Interviewer: The target is a Streptomyces lipoprotein, or possibly one domain of it, and the binder is a nanobody, numbered sequentially rather than by an antibody scheme.

Target: MTAACAALLVATSGSAQAASWDFKNIQQNETLNEGPVIGSAKWTDAGDKLTVCDKRADGKSVAVYVVNRHGHKVLLKVRALSKGKCASGTKDLDENKTYEWWVSHGNDGDDLIKISKP

Starting nanobody: DVQLVESGGGVVQPGGSLRLSCVASGYTLSNSVVGWYRQAPGKEREKVAHITHENIPIYADSAKGRFTISRDESKNTVYLQMNSLRPEDTAAYYCRAFITERQRYYWGQGTLVTVSS

This is the structural model for those sequences.
């Protein structure tokens, strides 16, 4: 317990997470590389989890959502409400299918940020 | 390499129509998400519309009911049909496409639309 306690606390908190993708700096008008950073998002294989964080105090929330490529149906949408807040959601996605990942920020128009399998 | 070239811009009176074309070379657009954006002088660039790889159109509020986005796969071209044009539609119009192999967008050089009496 004593030796395991110290090693466990450091090792488990320092262990790498198996994220399929991780966008640490999503910019407003992402495809233009001209806007401020509005948030971050990552998809973690373990637990099939989408985590979204809001990084800007602009009165707008940041959401990321995943759609299937056929029919453009939203399968999961996660919204972080304000700067410094994060939110998470889970969805069992088919590991053999390709999905689209989109960001929404106020009325700025949604942008596609990634096309990938989970 | 991938190039996108817009055409069809010009000067038109209020209430008029224009059809913009975005032709791709070096890449086949049939499976790409393609969009139209515009930037008026002194304004931020804004999305007008995009079309999914299944040809499902999605429009910004400013474009709904007046503009139509479409794809002609045989010509590797995406169109923006703009009807009932207003002076506030005056802008440079840009197409862009998401290239999956590079996980990024490519932009065209733009075509100018001027709506004035």
């Amino acid at each position: 317990m004593t030796a395991a306690c110290a090693a466990l606390l450091v090792a488990t908190s320092g262990s790498a997470q198996a994220a399929s993708w991780d966008f640490k700096n999503i910019q407003q008008n992402e495809t233009l590389n001209e806007g401020p950073v509005i948030g971050s998002a990552k998809w973690t294989d373990a637990g099939d989890k989408l985590t979204v964080c809001d990084k800007r105090a602009d009165g707008k929330s940041v959401a990321v959502y995943v759609v299937n490529r056929h029919g453009h149906k939203v399968l999961l949408k996660v919204r972080a409400l304000s700067k410094g807040k994060c939110a998470s959601g889970t969805k069992d996605l088919d590991e053999n299918k390709t999905y689209e990942w989109w960001v929404s920020h106020g009325n700025d128009g949604d942008d596609l940020i990634k096309i990938s399998k989970p | 390499d991938v190039q996108l070239v817009e055409s069809g811009g010009g000067v038109v009176q209020p209430g008029g129509s224009l059809r913009l074309s975005c032709v791709a070379s070096g890449y086949t657009l049939s499976n790409s998400v393609v969009g139209w954006y515009r930037q008026a002088p002194g304004k931020e660039r804004e999305k007008v519309a995009h079309i999914t790889h299944e040809n499902i159109p999605i429009y910004a509020d400013s474009a709904k009911g007046r503009f139509t986005i479409s794809r002609d796969e045989s010509k590797n071209t995406v169109y923006l049909q703009m009807n009932s044009l207003r002076p506030e539609d005056t802008a440079a119009y840009y197409c862009r496409a998401f290239i999956t192999e590079r996980q990024r967008y490519y932009w065209g050089q733009g075509t100018l639309v001027t709506v004035s009496s």

Where is the site?

Designer: It spans target strands carrying Trp102, Leu112 and Ile115, and loops around Thr31, Arg69 to His72, and Asp110. Every structure and outcome here is computed, and none is confirmed by experiment.

Interviewer: The baseline is the best design so far, initially the starting nanobody. What about isoleucine in place of Val33, methionine in place of Phe98 and leucine in place of Thr100? Between them, the originals touch target Trp102 and Leu112 through Ile115.

Designer: Predicted affinity decreases sharply, and no reliable pose emerges. The replacements are all hydrophobic, so shape may matter on this patch.

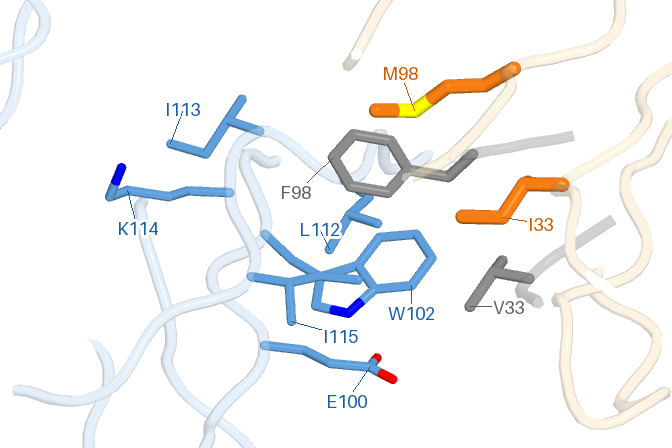
Binder positions 33 and 98 become isoleucine and methionine near target Trp102 and Leu112, with old side chains gray, new ones orange and the target blue. In every panel, a dashed line is a polar contact in that particular model; the text goes by what most predictions agree on, which may be fewer bonds.

Interviewer: And asparagine in place of both Val33 and Tyr105? The valine touches target Trp102 and Leu112; the tyrosine touches target Thr31 and Leu112, hydrogen-bonding to the latter's backbone.

Designer: This is expected to be a much weaker binder. Its placement is uncertain, but small polar amides probably cover that hydrophobic surface poorly.

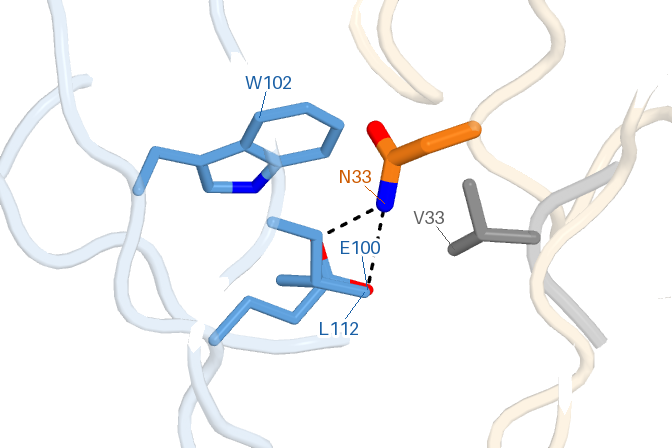
Asparagine in place of Val33, near target Trp102 and Leu112.

Interviewer: Asparagine in place of Thr52, which rests on target His72, and tryptophan in place of Gln103, which hydrogen-bonds to target Ile115's backbone?

Designer: The modelled interaction gets far weaker, with no settled pose. Losing that backbone bond could contribute.

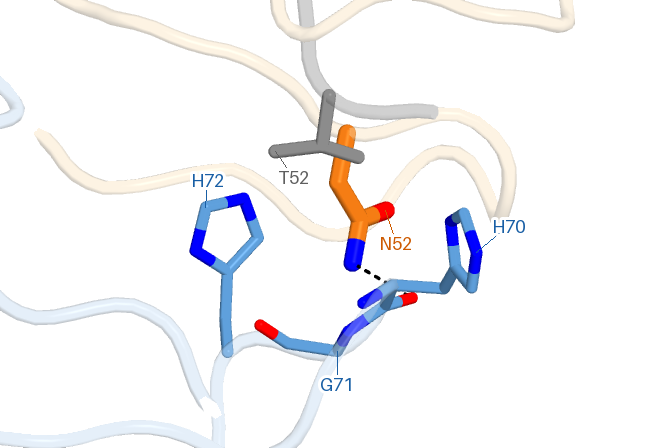
Asparagine in place of Thr52, near target His70 to His72.

Interviewer: Leucine in place of His50, aspartate in place of Glu54 and proline in place of Tyr105? The histidine touches target Trp102, while the glutamate bonds to target His70 and Gly71, and the tyrosine to target Leu112.

Designer: That is predicted to weaken binding. The geometry is unresolved, though proline may distort the binder's CDR3 loop.

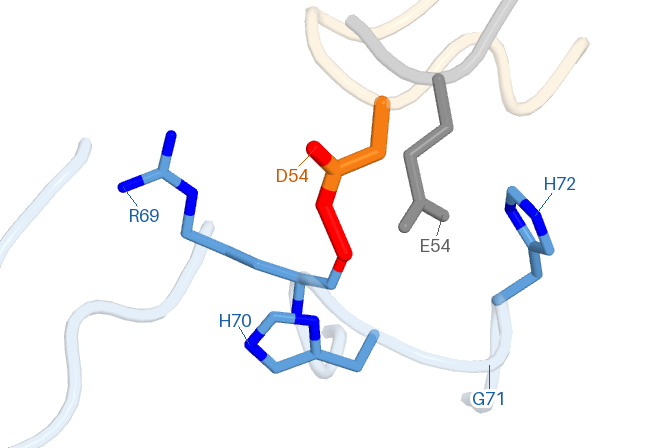
Aspartate in place of Glu54, near target His70 and Gly71.

Interviewer: Take aspartate in place of Asn31, whose backbone bonds to target Arg69, and tyrosine in place of Phe98, which lies along target Leu112 to Ile115.

Designer: Predicted affinity decreases greatly, leaving no dependable pose. Burying the added hydroxyl might be costly, but the aspartate could also be responsible.

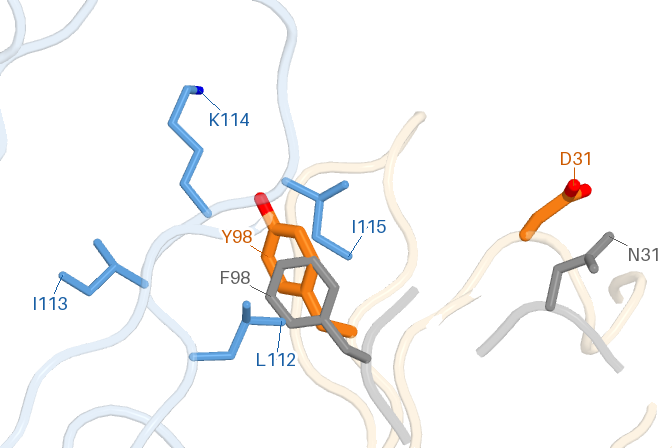
Binder positions 31 and 98 become aspartate and tyrosine, shown with target Leu112 to Ile115.

Interviewer: Glutamate in place of Ile56, which grazes target Gly71 and His72, and leucine in place of Ile99, which has no lasting contact?

Designer: The pair is expected to reduce affinity. The pose is uncertain, and the old contacts don't explain the loss.

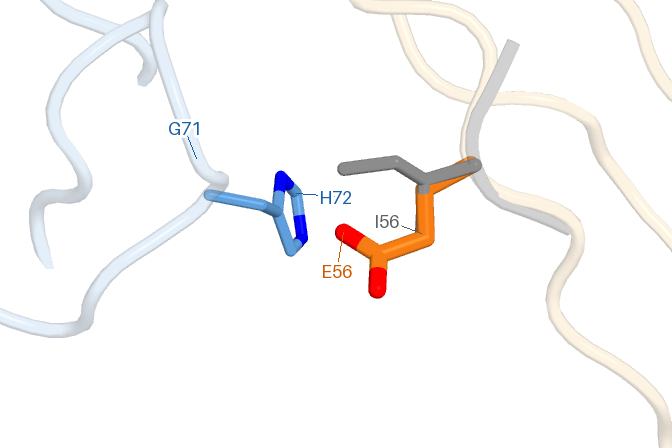
Glutamate in place of Ile56, overlaid on the baseline pose near target Gly71 and His72.

Interviewer: How about valine in place of Ile56, methionine in place of Ile58 and tryptophan in place of Tyr105? Only the tyrosine has substantial contacts, with target Thr31 and Leu112.

Designer: The modelled interaction gets weaker. Without a clear pose, I can only suggest that the larger ring fits poorly.

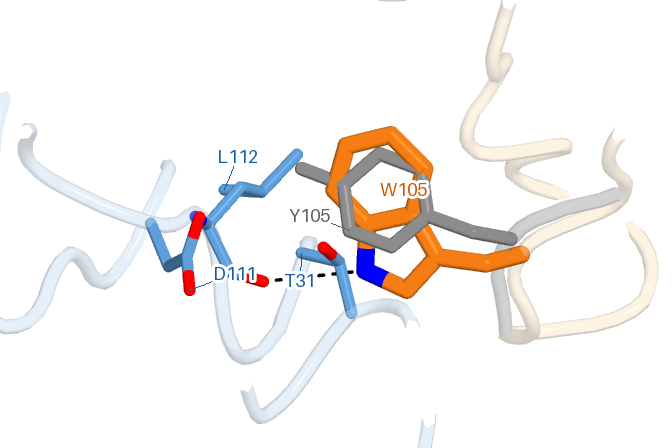
Tryptophan in place of Tyr105, near target Thr31 and Leu112.

Interviewer: Histidine in place of Thr52, methionine in place of Phe98 and tryptophan in place of Gln103? The threonine meets target His72, and the others meet the target's Ile115 strand.

Designer: This is predicted to weaken binding severely. No convincing arrangement appears, perhaps because the hold on that strand is disturbed.

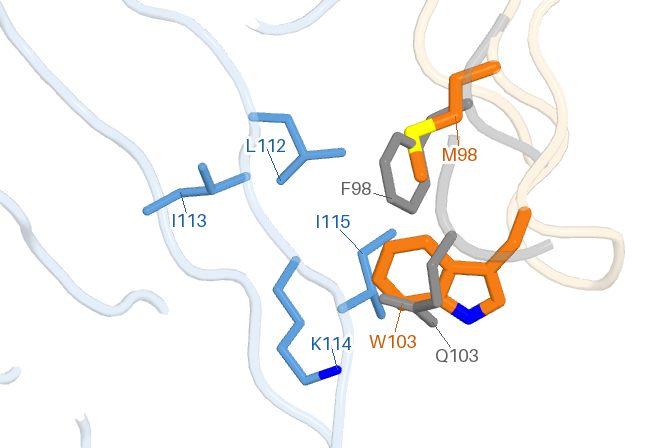
Binder positions 98 and 103 become methionine and tryptophan near target Leu112 to Ile115.

Interviewer: Tyrosine in place of His50, leucine in place of Phe98 and glutamate in place of Gln103? The histidine leans on target Trp102, the others on the same strand as before.

Designer: It is expected to be a far weaker binder, with its position unresolved. Leucine may cover the strand less fully, though its effect isn't isolated.

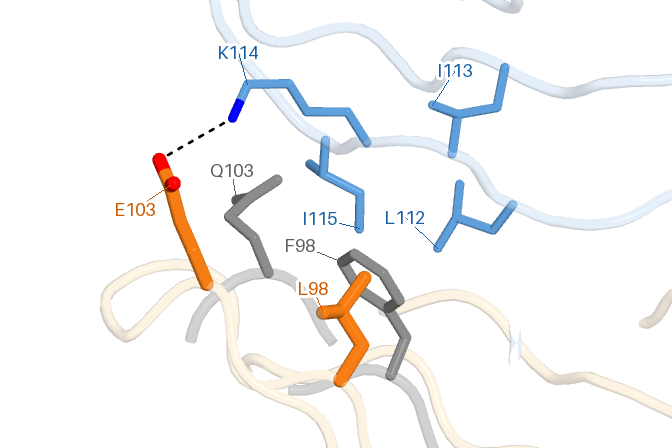
Binder positions 98 and 103 become leucine and glutamate near target Leu112 to Ile115.

Interviewer: Proline in place of Ile58, which has no regular partner, and arginine in place of Tyr105, which sits against target Thr31 and Leu112?

Designer: Predicted affinity decreases steeply, and new contacts can't be assigned. Proline might strain the backbone, or a flexible charged chain might substitute poorly for the ring.

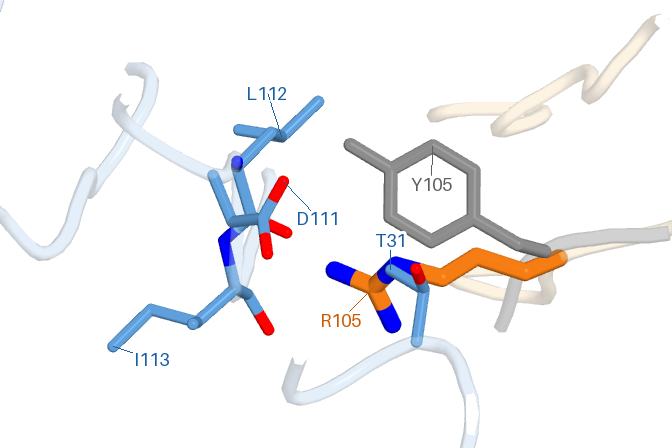
Arginine in place of Tyr105, overlaid on the baseline pose near target Thr31 and Leu112.

Interviewer: Leucine in place of Ile56 and phenylalanine in place of Ile58? The first isoleucine skims target Gly71 and His72; the second lacks a consistent contact.

Designer: The modelled interaction gets stronger, and both changes enter the baseline. Binder Phe58 settles on target Gly109, while binder Leu56 has no stable partner. Glycine leaves its backbone exposed, which plausibly suits a flat ring. Elsewhere, binder Tyr37 meets target Asn29, binder Thr52 trades target His72 for Trp102, and binder His53 loses a hydrogen bond to target Arg69.

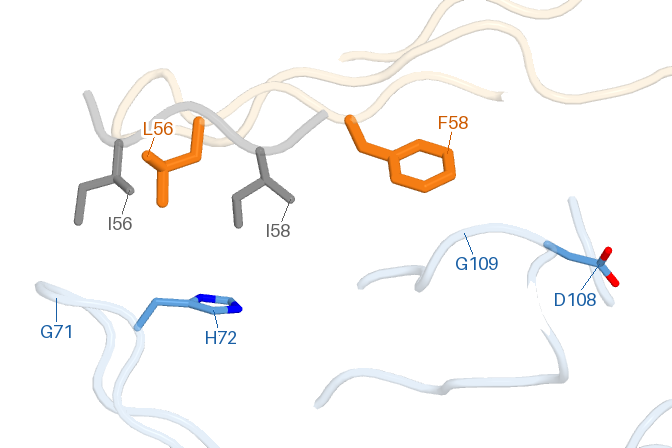
Binder positions 56 and 58 become leucine and phenylalanine, shown with target His72 and Gly109.

Interviewer: Arginine in place of Thr52, and aspartate in place of both Thr100 and Glu101? The threonines touch target Trp102 and Ile115 respectively; the glutamate has no persistent contact.

Designer: These are expected to enhance affinity, and all join the baseline. Binder Arg52 stays on target Trp102 and hydrogen-bonds to target Tyr65. Binder Asp100 keeps target Ile115 and forms a salt bridge with target Arg69, while binder Asp101 remains unengaged. Binder His53 now rests on target His70, though it and binder Glu54 lose bonds to that loop's backbone. Longer reach and charge pairing probably outweigh those losses, but no single change can be credited.

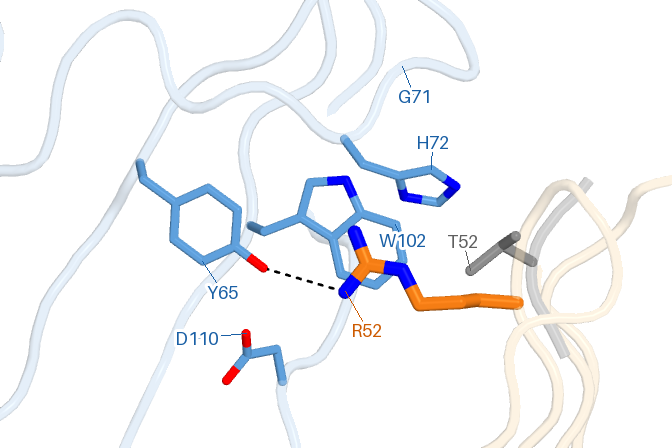
Arginine in place of Thr52, near target Tyr65 and Trp102.

Interviewer: Aspartate in place of Glu54, glutamine in place of Leu56 and leucine in place of Phe58? The first two originals brush the target's His72 loop, and the ring covers target Asp108 and Gly109.

Designer: Predicted affinity decreases sharply. Binder Asp54 and Leu58 only graze the target, and Gln56 makes no lasting contact with it. Losing the ring's packing may outweigh a new bond from binder Arg52 to target His72.

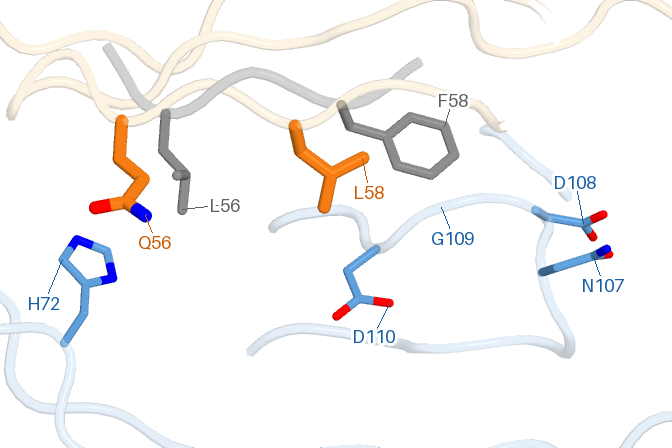
Binder positions 56 and 58 become glutamine and leucine, shown with target His72 and Gly109.

Interviewer: Tryptophan in place of Val33, aspartate in place of Phe58 and methionine in place of Tyr105? Their current target partners are, in order, Trp102, Asp108 with Gly109, and Glu30 with Leu112.

Designer: The modelled interaction gets much weaker, with no trustworthy pose. Crowding at target Trp102 and repulsion from target Asp108 are both plausible.

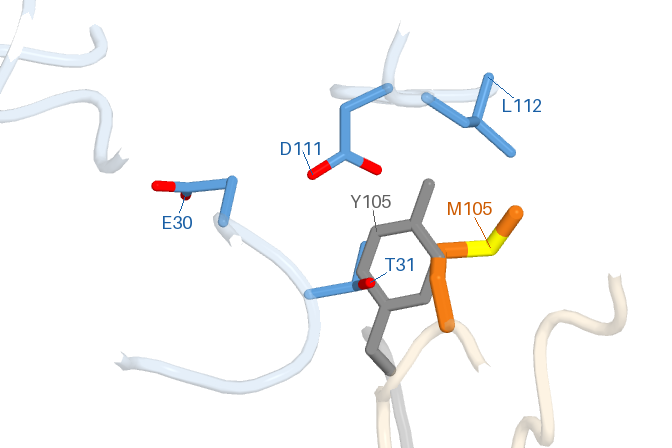
Methionine in place of Tyr105, near target Glu30 and Leu112.

Interviewer: Consider glycine in place of His53, which touches target His70 and bonds to target Glu100, and tyrosine in place of Phe98, which covers target Leu112 and Ile115.

Designer: That is predicted to weaken binding. The tyrosine keeps the ring's contacts while the glycine loses the histidine's, a likely cost. Binder Gln103 also exchanges packing on target Ile115 for a bond to target Lys114.

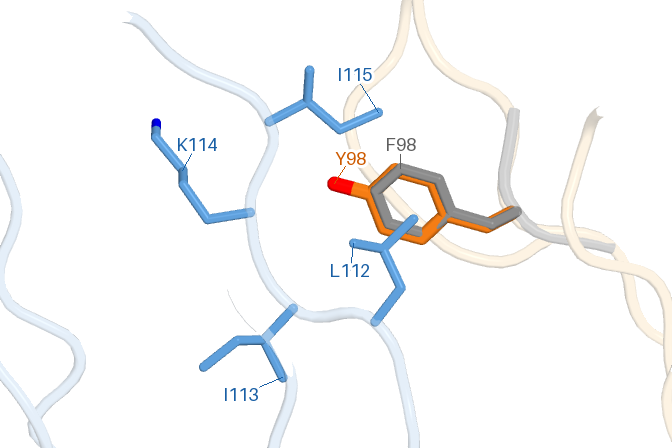
Tyrosine in place of Phe98, near target Leu112 and Ile115.

Interviewer: Threonine in place of Glu54, glycine in place of Leu56 and isoleucine in place of Phe58? Again, the originals skim the target's His72 loop and cover its Asp108 and Gly109.

Designer: This is expected to be a weaker binder. The threonine bonds to target His70's backbone, and binder Asn31 and Tyr105 gain contacts, but neither glycine nor isoleucine engages. The missing ring may again matter.

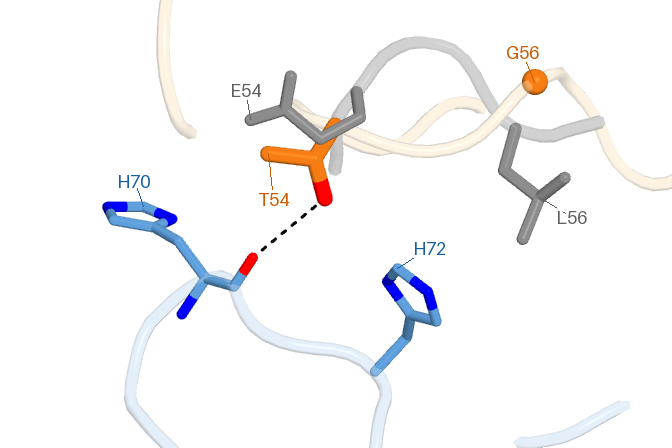
Binder positions 54 and 56 become threonine and glycine near target His70 and His72.

Interviewer: Tyrosine in place of Phe98, on target Leu112 and Ile115, with phenylalanine in place of Gln103, which touches target Ile115 and bonds to its backbone?

Designer: Predicted affinity decreases. The tyrosine preserves the packing, but binder Phe103 hardly reaches target Ile115. Its side chain cannot hydrogen-bond, which may explain the decline.

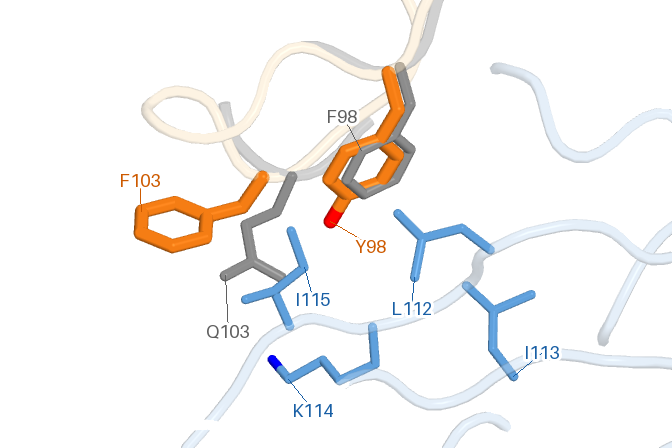
Binder positions 98 and 103 become tyrosine and phenylalanine near target Leu112 and Ile115.

Interviewer: Glycine in place of both Asn31 and Arg52, and alanine in place of His53? The asparagine grazes target His70, the arginine holds target Tyr65 and Trp102, and the histidine meets target His70 and Glu100.

Designer: They are expected to reduce affinity greatly. Binder Gly52 disengages and Ala53 keeps only faint contacts. Binder Gly31, His50 and Glu54 recover contacts seen at the start, apparently too little to replace the lost side chains.

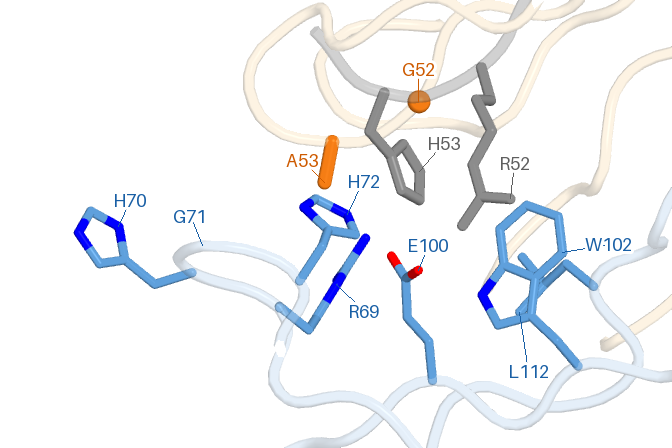
Binder positions 52 and 53 become glycine and alanine near target His70, Glu100 and Trp102.

Interviewer: Which design is best overall?

Designer: The one carrying Arg52, Leu56, Phe58, Asp100 and Asp101. It is expected to be a much stronger binder than the start, and its interface is confidently modelled.

Its sequence: DVQLVESGGGVVQPGGSLRLSCVASGYTLSNSVVGWYRQAPGKEREKVAHIRHENLPFYADSAKGRFTISRDESKNTVYLQMNSLRPEDTAAYYCRAFIDDRQRYYWGQGTLVTVSS

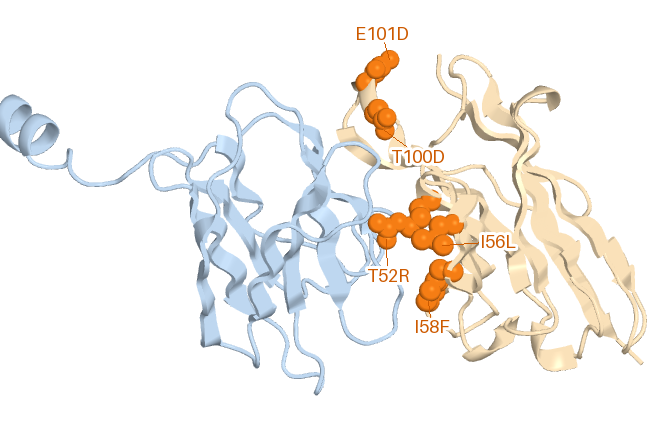
The whole final complex, with the target pale blue, the binder pale orange and side chains differing from the start as orange spheres.

Interviewer: What does this target want from a binder?

Designer: The changes come in groups, so individual preferences are inferences. Along the target's Leu112 to Ile115 strand, the predictions favor aromatic rings at binder positions 98 and 105 and a hydrogen-bonding glutamine at 103. They favor compact binder Val33 and long Arg52 on target Trp102, the arginine also reaching target Tyr65, with binder His53 bonding to target Glu100 and binder Phe58 over target Gly109. Charges pair up too: binder Asp100 with target Arg69, and the unchanged binder Lys47 and Arg96 with target Asp111.

The predictions disfavor removing rings at binder positions 58, 98 or 105, stripping the side chains from 52 and 53, or putting an aromatic at 103. Even tyrosine at 98 and tryptophan at 105 appear only in designs with lower predicted affinity.